On the bacterial export chaperone SecB (preprotein translocase subunit SecB), several beta strands and an adjoining loop form a patch of aromatic, polar and charged side chains. This is the surface covered by the 114-residue nanobody we follow here. All structures and binding effects below are computed, and would take experiments to confirm.

The SecB sequence: MEQIKNSEFKFLGYRISKIECIIEDNFGVMSEKINHKINIINNFDSKNSRFVEVVLDISVKTESNSFNFFLQIKGGFEGNSEMDDILFKKLSQQNAPAILFPFARSIITSYTAQANIPPIILPALNFSQSN

The starting nanobody: QVQLVESGGGLVQAGGSLRLSCAASGSLDGILREGWYRQAPGKQRELVAAIAWFDRITYADSVKGRFTLSRDNAKNTVYLQMNSLKPEDTAVYYCNVGKNKDYWGQGTQVTVSS

Predicted starting complex, target first:
Amino acid sequence: MEQIKNSEFKFLGYRISKIECIIEDNFGVMSEKINHKINIINNFDSKNSRFVEVVLDISVKTESNSFNFFLQIKGGFEGNSEMDDILFKKLSQQNAPAILFPFARSIITSYTAQANIPPIILPALNFSQSN
Amino acid sequence: QVQLVESGGGLVQAGGSLRLSCAASGSLDGILREGWYRQAPGKQRELVAAIAWFDRITYADSVKGRFTLSRDNAKNTVYLQMNSLKPEDTAVYYCNVGKNKDYWGQGTQVTVSS
């Protein structure tokens, strides 16, 4: 039922709009849990009902805030004009973040490795339940 | 809220040029489309040119090759360079910004005399 035809829900690309990282002097003094939070925003176009910009705000931090990383990534997605409205919203809320998130994971891992700290790899996430 | 301030309209002879400007202010986060529409007397408002996501530009067939749409992100301003103007380009030109809803400027008159 929910199989997506790639030609009917098109990924147009992404851009990184914000990246911030703060590493405090006490980072690495003791082992700490790393927490992440992801916020998803859908910006639907008033003149094109089959276009959506999907924004992921990703925060990664230690419990003490000795490490604090933020990434905002924006992706553009387009469905064909004949697509059902409910299906387009579902794909925008579930499939679009799932397509966009691996790029964010790669960026965070690469940045942390280049900052000469143990690379942080965000886990696989299931966006089908995050509606 | 988005406020749009248009300028640059006026009277010009056929074959001439005008440059319209639309400066945007207010809540500019989440803008997905910016551009220009026009409405001639007795006609419906029609698209002239728009910049969509990823800077993709669409022009009406009637203006392709003559009009150029551009944006200055530092000034939050969209420009419409109109060259080789024809009497049929005479209309009120409206700046448009698309988010969850449409925002419109007050309109600027462009009159092309033969």
């Amino acid at each position: 039922m929910e199989q997506i035809k790639n030609s009917e829900f098109k990924f147009l690309g992404y851009r990184i709009s914000k990246i911030e990282c703060i590493i405090e002097d006490n980072f690495g003094v003791m082992s700490e849990k790393i927490n992440h939070k992801i916020n998803i925003i859908n910006n639907f176009d008033s003149k094109n009902s089959r276009f959506v910009e999907v924004v992921l705000d990703i925060s990664v931090k230690t419990e003490s805030n000795s490490f604090n990383f933020f990434l905002q990534i924006k992706g553009g997605f387009e469905g064909n004009s004949e697509m059902d409205d409910i299906l387009f919203k579902k794909l925008s809320q579930q499939n679009a973040p799932a397509i966009l998130f691996p790029f964010a994971r790669s960026i965070i891992t690469s940045y942390t490795a280049q900052a000469n700290i143990p690379p942080i790899i965000l886990p696989a996430l299931n966006f089908s339940q995050s509606n | 809220q988005v406020q749009l301030v248009e300028s640059g309209g006026g009277l010009v002879q056929a074959g001439g040029s005008l440059r319209l400007s639309c400066a945007a202010s207010g809540s500019l986060d989440g803008i997905l489309r910016e551009g220009w529409y026009r409405q001639a007397p007795g006609k419906q408002r029609e698209l002239v040119a728009a910049i969509a996501w990823f800077d993709r530009i669409t022009y009406a067939d009637s203006v392709k090759g003559r009009f150029t749409l551009s944006r200055d992100n530092a000034k939050n301003t969209v420009y419409l360079q109109m060259n080789s103007l024809k009497p049929e380009d005479t209309a009120v030109y409206y700046c448009n910004v698309g988010k969850n809803k449409d925002y419109w400027g007050q309109g600027t008159q462009v009159t092309v005399s033969s």

Numbering runs sequentially along each chain, with no antibody scheme. Every mutation is in the nanobody, and SecB residues are identified as such. Each mutant is built from and compared with the best design so far, called the reference.

What is the predicted effect on binding of histidine in place of Trp53 and serine in place of Phe54? Decline. Both mutations shrink large aromatic side chains in CDR2, which may leave less nonpolar surface to bury. Neither this mutant nor the starting design can be placed reliably on SecB, so there are no contacts to check that idea against.

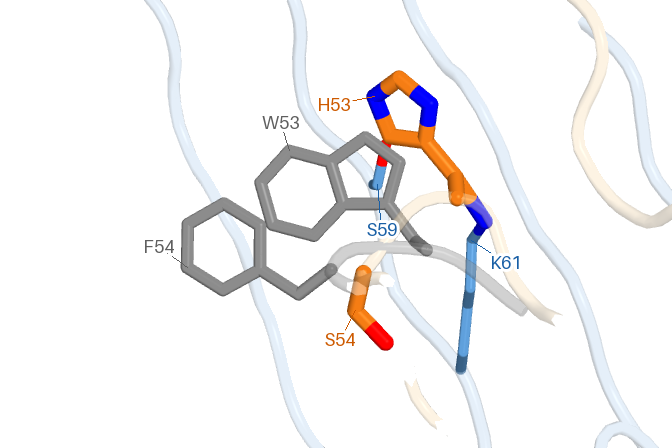
Histidine in place of Trp53 and serine in place of Phe54 near SecB's Ser59 and Lys61, with the old binder overlaid on the new pose, old side chains gray, new ones orange and target residues blue. Each close-up shows one of several predicted models, with close polar atoms joined by dashes; a bond that most other predictions lack is treated as absent in the text.

Which is predicted to bind more strongly, the reference or a mutant with alanine in place of Leu32 and tryptophan in place of Asn96? The reference. The mutant trims a hydrophobic side chain in CDR1 and adds bulk in CDR3. Its position on SecB is again uncertain, leaving the cause open.

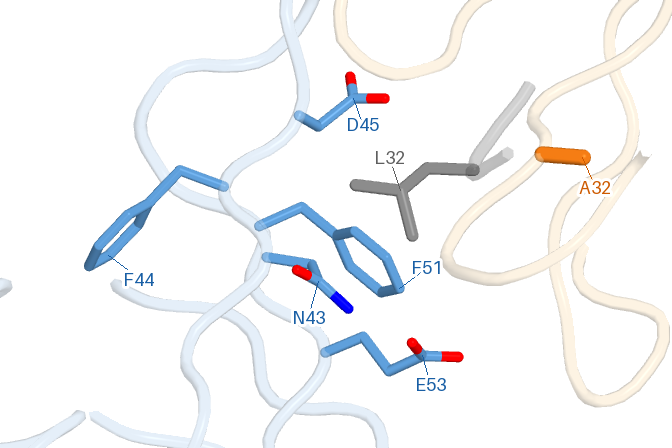
Alanine in place of Leu32, near SecB's Asp45, Phe51 and Glu53.

Do tyrosine in place of Gly30 and serine in place of Lys99 enhance binding? Yes, predicted binding improves, and the nanobody now settles into a credible pose. In CDR1, Tyr30 lies against SecB's Asn43 and Phe44 and hydrogen-bonds to the latter's backbone, offering a ring and a hydroxyl that glycine lacks. In CDR3, the backbone of Ser99 hydrogen-bonds to the backbone and side chain of SecB's Ser46. Either mutation could be responsible, and both pass into the new reference.

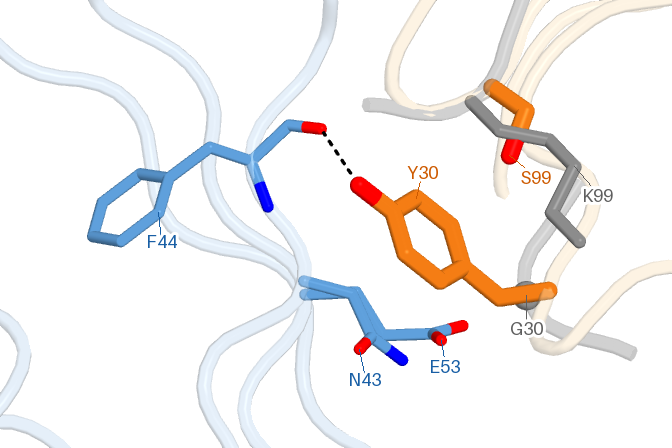
Tyrosine in place of Gly30 and serine in place of Lys99, with SecB's Asn43, Phe44 and Glu53.

What word sums up the computed effect of methionine in place of Phe54 and glutamate in place of Asp102? Improvement. Met54 rests on SecB's Tyr14 and Arg15, as the phenylalanine does. In CDR3, Glu102 still touches SecB's Lys47 but trades the aspartate's salt bridge there for a hydrogen bond to the target's Ser46, and comes near the like-charged Asp45 beside it.

Elsewhere, the nanobody's Tyr37 gains a hydrogen bond to SecB's Lys47, its Arg33 approaches that same positive charge, and its Trp53 stops packing against SecB's Glu53. These mixed changes offer no single explanation. Both mutations join the reference.

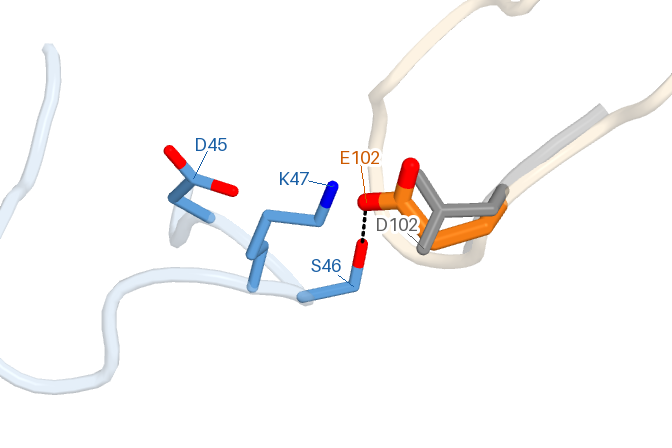
Glutamate in place of Asp102, beside SecB's Asp45, Ser46 and Lys47.

How does a mutant with isoleucine in place of Leu32 and tyrosine in place of Glu102 rank against the reference? The reference is predicted to bind far more strongly. Its Leu32 nestles against SecB's Asp45, Phe51 and Glu53, whereas the mutant has no dependable pose. Isoleucine branches closer to the backbone and may fit poorly, or tyrosine may be too bulky beside the target's loop.

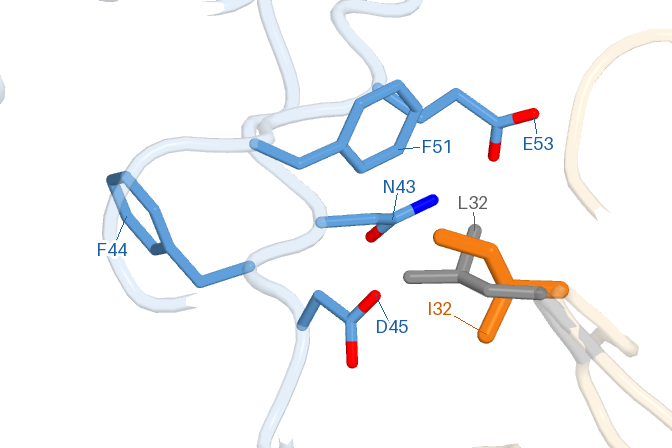
Isoleucine in place of Leu32, overlaid on the earlier pose near SecB's Asp45, Phe51 and Glu53.

Do serine in place of Leu32 and threonine in place of Ser99 strengthen binding? No, predicted binding falls sharply, and no clear pose remains. Serine plausibly cannot replace leucine's hydrophobic contact with SecB's Phe51, while threonine adds a branch next to the backbone that meets SecB's Ser46.

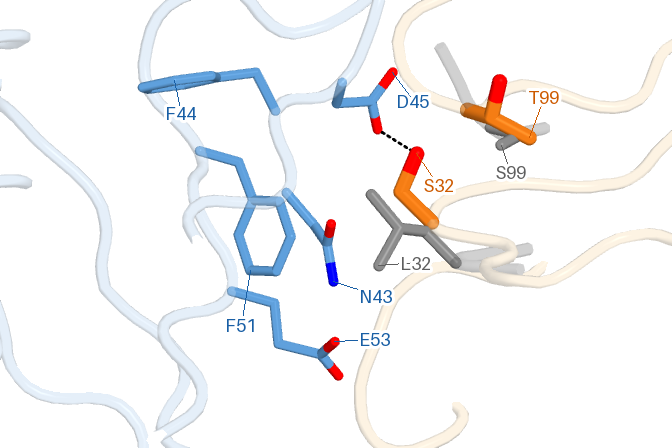
Serine in place of Leu32 and threonine in place of Ser99, with SecB's Asp45, Phe51 and Glu53.

What is expected from valine in place of Ser99 alone? Decline, and a large one. The nanobody can no longer be placed with confidence, and here a single mutation is responsible. Since Ser99 holds SecB's Ser46 through its backbone, a branched, nonpolar valine may disturb the CDR3 shape that this pairing needs.

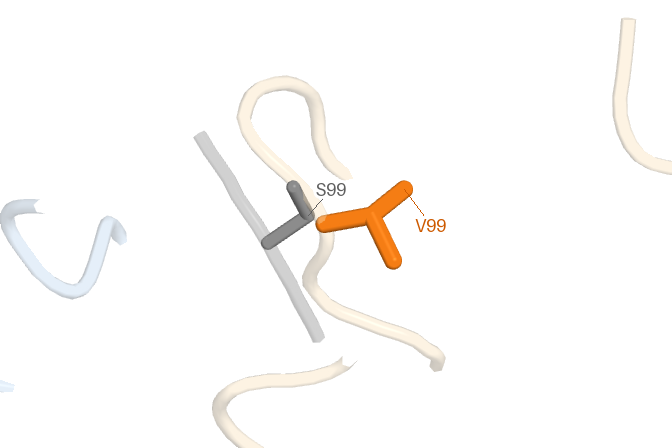
Valine in place of Ser99, with no SecB residue close enough to draw.

Which binds better, the reference or a mutant with glycine in place of Leu32 and tyrosine in place of Asn100? The reference, by a wide predicted margin. Glycine removes the leucine side chain entirely, and tyrosine puts a large ring where Asn100, in CDR3, only grazes SecB's Phe44 and Ser46. Either could explain why the mutant finds no convincing pose.

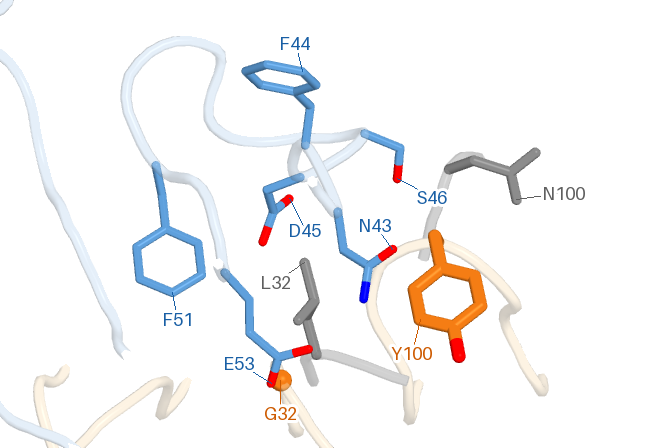
Glycine in place of Leu32 and tyrosine in place of Asn100, with SecB's Phe44, Ser46 and Phe51.

Is binding enhanced by histidine in place of Tyr30 and glutamine in place of Leu32? No, it is computed to be much weaker, with an unresolved pose. In the reference, these CDR1 residues cover SecB's Asn43, Phe44 and Phe51, among others. A smaller ring and a polar amide may cover that patch less well.

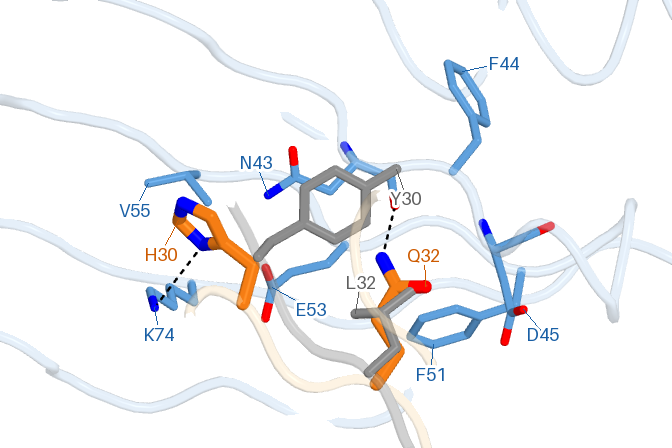
Histidine in place of Tyr30 and glutamine in place of Leu32, with SecB's Asn43, Phe44, Phe51 and Glu53.

What verdict describes the modelled effect of histidine in place of Tyr30 with asparagine in place of Leu32? Decline, again steep and without a trustworthy pose. Asparagine is roughly leucine's shape, which hints that nonpolar character matters here, though the histidine could also account for the loss.

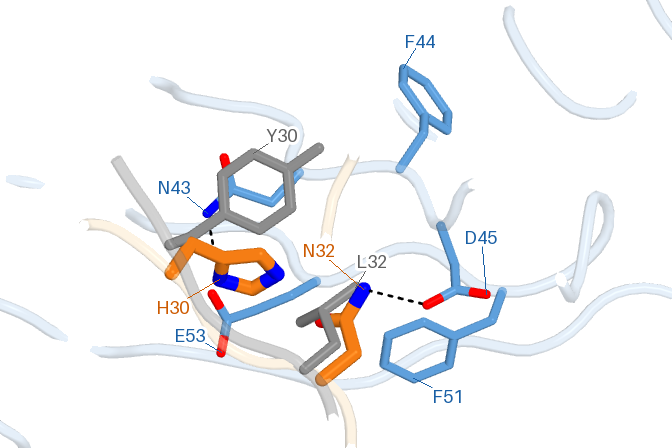
Histidine in place of Tyr30 and asparagine in place of Leu32, with SecB's Asn43, Phe44, Asp45 and Phe51.

Where does a mutant with isoleucine in place of Tyr30 and tyrosine in place of Arg33 rank? Far below the reference in predicted binding. Arg33, in CDR1, forms a salt bridge with SecB's Asp45 and leans on its Lys47. Tyrosine cannot supply that charge, and isoleucine has no hydroxyl to offer the backbone of SecB's Phe44. Both losses may contribute to the mutant's uncertain placement.

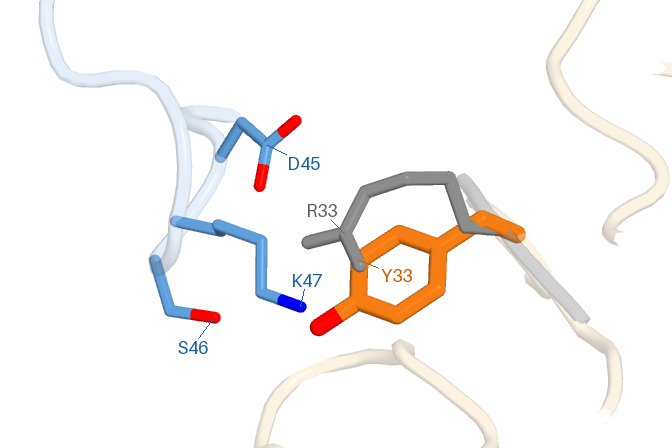
Tyrosine in place of Arg33, overlaid on the earlier pose beside SecB's Asp45, Ser46 and Lys47.

Does asparagine in place of Tyr30, paired with tyrosine in place of Arg33, improve binding? No, the prediction is far weaker and gives no firm pose. A polar residue at position 30 does not rescue the pair. The missing arginine is a common suspect, but so is the missing Tyr30 ring.

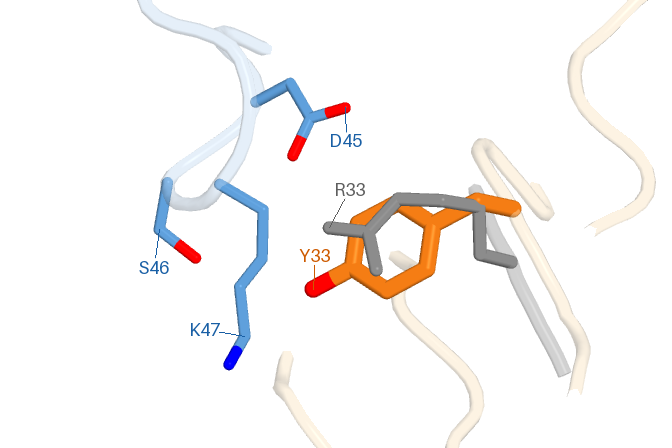
Tyrosine in place of Arg33, with SecB's Asp45, Ser46 and Lys47.

What should follow from serine in place of Tyr30 and glycine in place of Asn100? Decline, predicted to be severe. Ser30 hydrogen-bonds to SecB's Asn43, Glu53 and Lys74, but the tyrosine's packing is gone. Gly100 makes no steady contact, and Ser99 loses its backbone pairing with SecB's Ser46. Gains elsewhere, including a salt bridge from Glu102 to SecB's Lys47, apparently do not compensate.

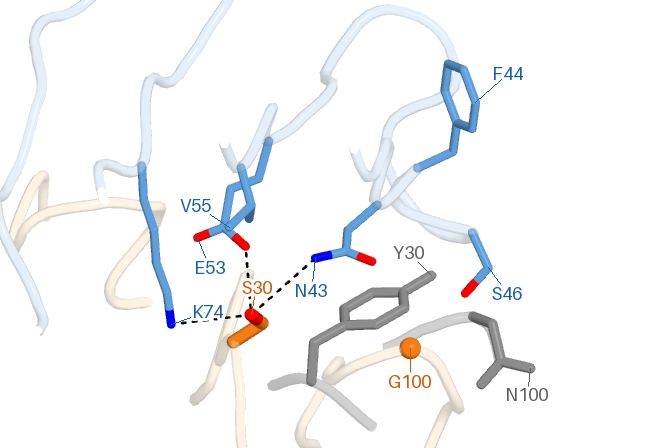
Serine in place of Tyr30 and glycine in place of Asn100, with SecB's Asn43, Ser46, Glu53 and Lys74.

Which binds more strongly, the reference or a mutant with asparagine in place of Asp55? Neither; they look about equivalent in the prediction. Asp55, in CDR2, forms a salt bridge with SecB's Arg15, which the neutral asparagine only brushes. That bridge seems to add little, perhaps because water competes for the charges. The reference keeps Asp55.

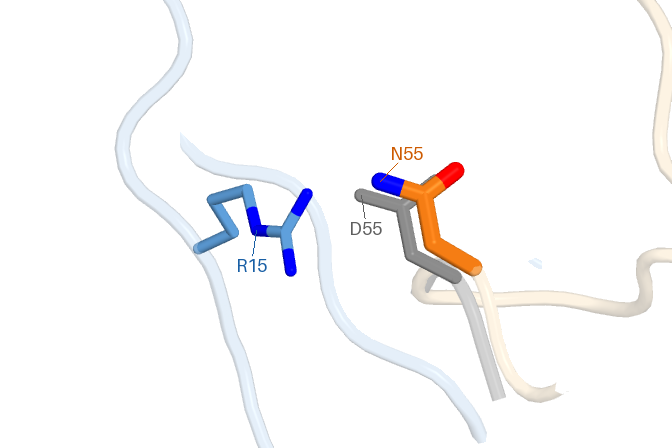
Asparagine in place of Asp55, beside SecB's Arg15.

Do serine in place of Tyr30 and arginine in place of Lys101 enhance binding? No, they greatly reduce predicted binding. Ser30 again swaps ring packing for hydrogen bonds, and Ser99 again loses its backbone pairing. In CDR3, Lys101 skims SecB's Ser46, while the arginine finds no lasting partner. The nanobody's Arg56 gains a salt bridge to SecB's Glu78, to little apparent benefit. The repeated pattern points toward Ser30 without isolating it.

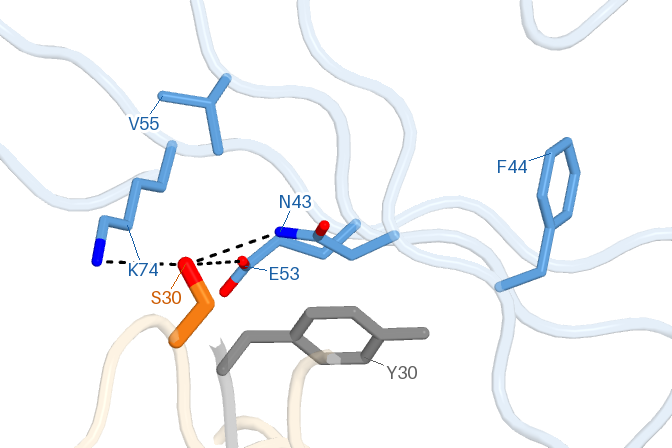
Serine in place of Tyr30, with SecB's Asn43, Phe44, Glu53 and Lys74.

What is the forecast for leucine in place of Ala52 and lysine in place of Ser99? Decline, and a large one. Position 52, in CDR2, has no steady contact either way, and Lys99 keeps the backbone hydrogen bonds to SecB's Ser46. However, Tyr30 and Tyr37 lose their hydrogen bonds to SecB's Phe44 and Lys47, respectively, so the effect may be an indirect shift in how the nanobody sits.

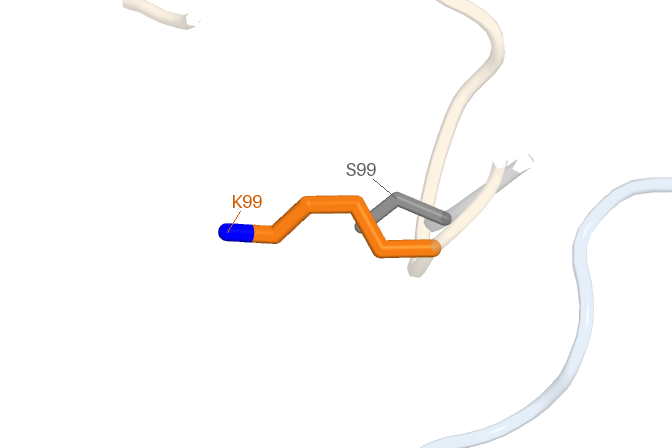
Lysine in place of Ser99, with no SecB residue near enough to show.

How does a mutant with histidine in place of Tyr30 and glutamate in place of Asp55 compare with the reference? The reference is expected to bind much more strongly. Glu55 preserves the salt bridge to SecB's Arg15, although Met54 slips off that residue. His30 touches and hydrogen-bonds to SecB's Asn43 but does not engage its Phe44. Those losses may outweigh Trp53's renewed packing against SecB's Glu53.

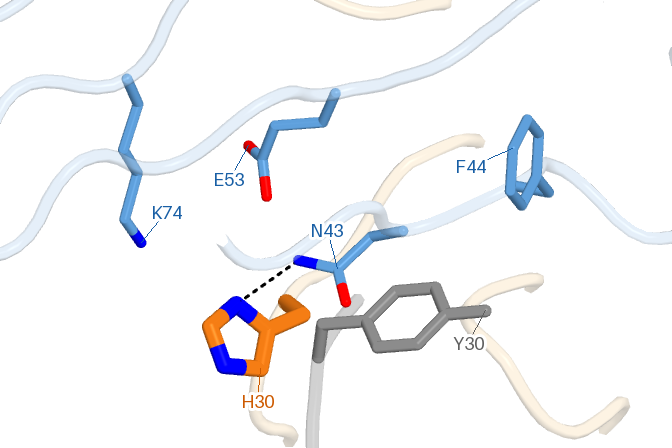
Histidine in place of Tyr30, with SecB's Asn43, Phe44, Glu53 and Lys74.

Does methionine in place of Ala52 enhance binding? Yes, in the prediction it does, and this mutant becomes the reference. Neither residue touches SecB consistently. Arg33 no longer sits close to the positive charge of SecB's Lys47, which may ease repulsion, but Tyr37 also loses its hydrogen bond there. The contacts do not clearly explain the gain.

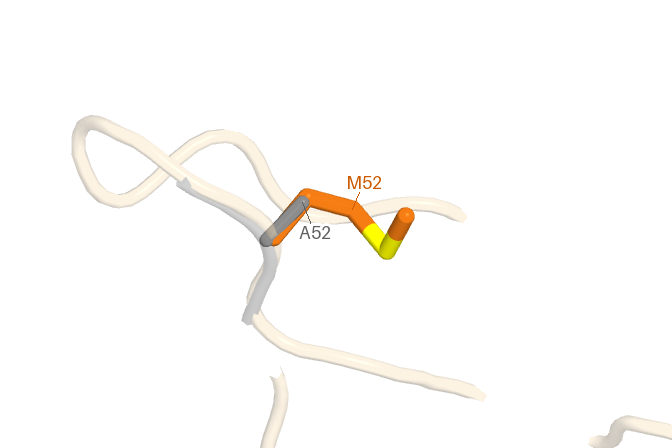
Methionine in place of Ala52, with no SecB residue within drawing range.

That mutant is the best design overall, carrying Tyr30, Met52, Met54, Ser99 and Glu102. It is predicted to bind far better than the start, with moderate confidence in the modelled interface.

Its sequence: QVQLVESGGGLVQAGGSLRLSCAASGSLDYILREGWYRQAPGKQRELVAAIMWMDRITYADSVKGRFTLSRDNAKNTVYLQMNSLKPEDTAVYYCNVGSNKEYWGQGTQVTVSS

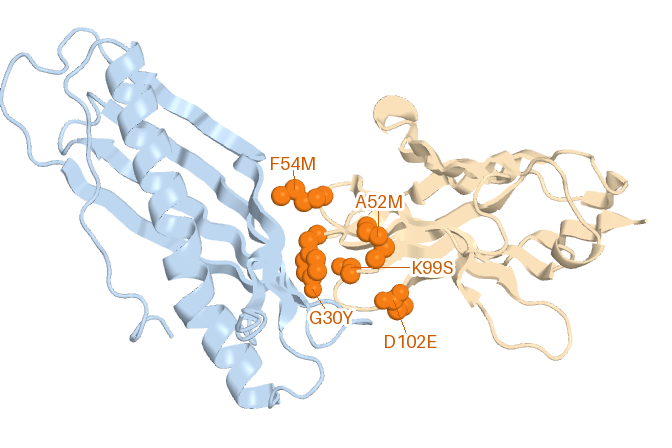
The whole final complex, with SecB pale blue, the nanobody pale orange and the side chains that differ from the start as orange spheres.

So what does SecB want from a binder? In CDR1, the predictions favor tyrosine at 30 to lie on the target's Asn43 and reach its Phe44 backbone, leucine at 32 against its Phe51, and a positive arginine at 33 opposite its Asp45. Every mutant altering these positions fares worse, though always with a second mutation present.

In CDR2, the favored design sets Trp53 against SecB's Leu12, Phe51, Gly75 and Gly76, with a hydrogen bond to its Glu53, and the nonpolar Met54 against its Tyr14 and Arg15. Methionine at 52 seems to help indirectly, and position 55 accepts aspartate or asparagine. In CDR3, the predictions favor a small serine at 99, its backbone paired with SecB's Ser46, and Glu102 reaching the same loop.

The clearest thing to avoid is valine at 99. The paired mutations also argue against reshaping Leu32 or making it polar, removing Arg33's charge, and trading Tyr30's ring for a small polar side chain, even one that makes new hydrogen bonds.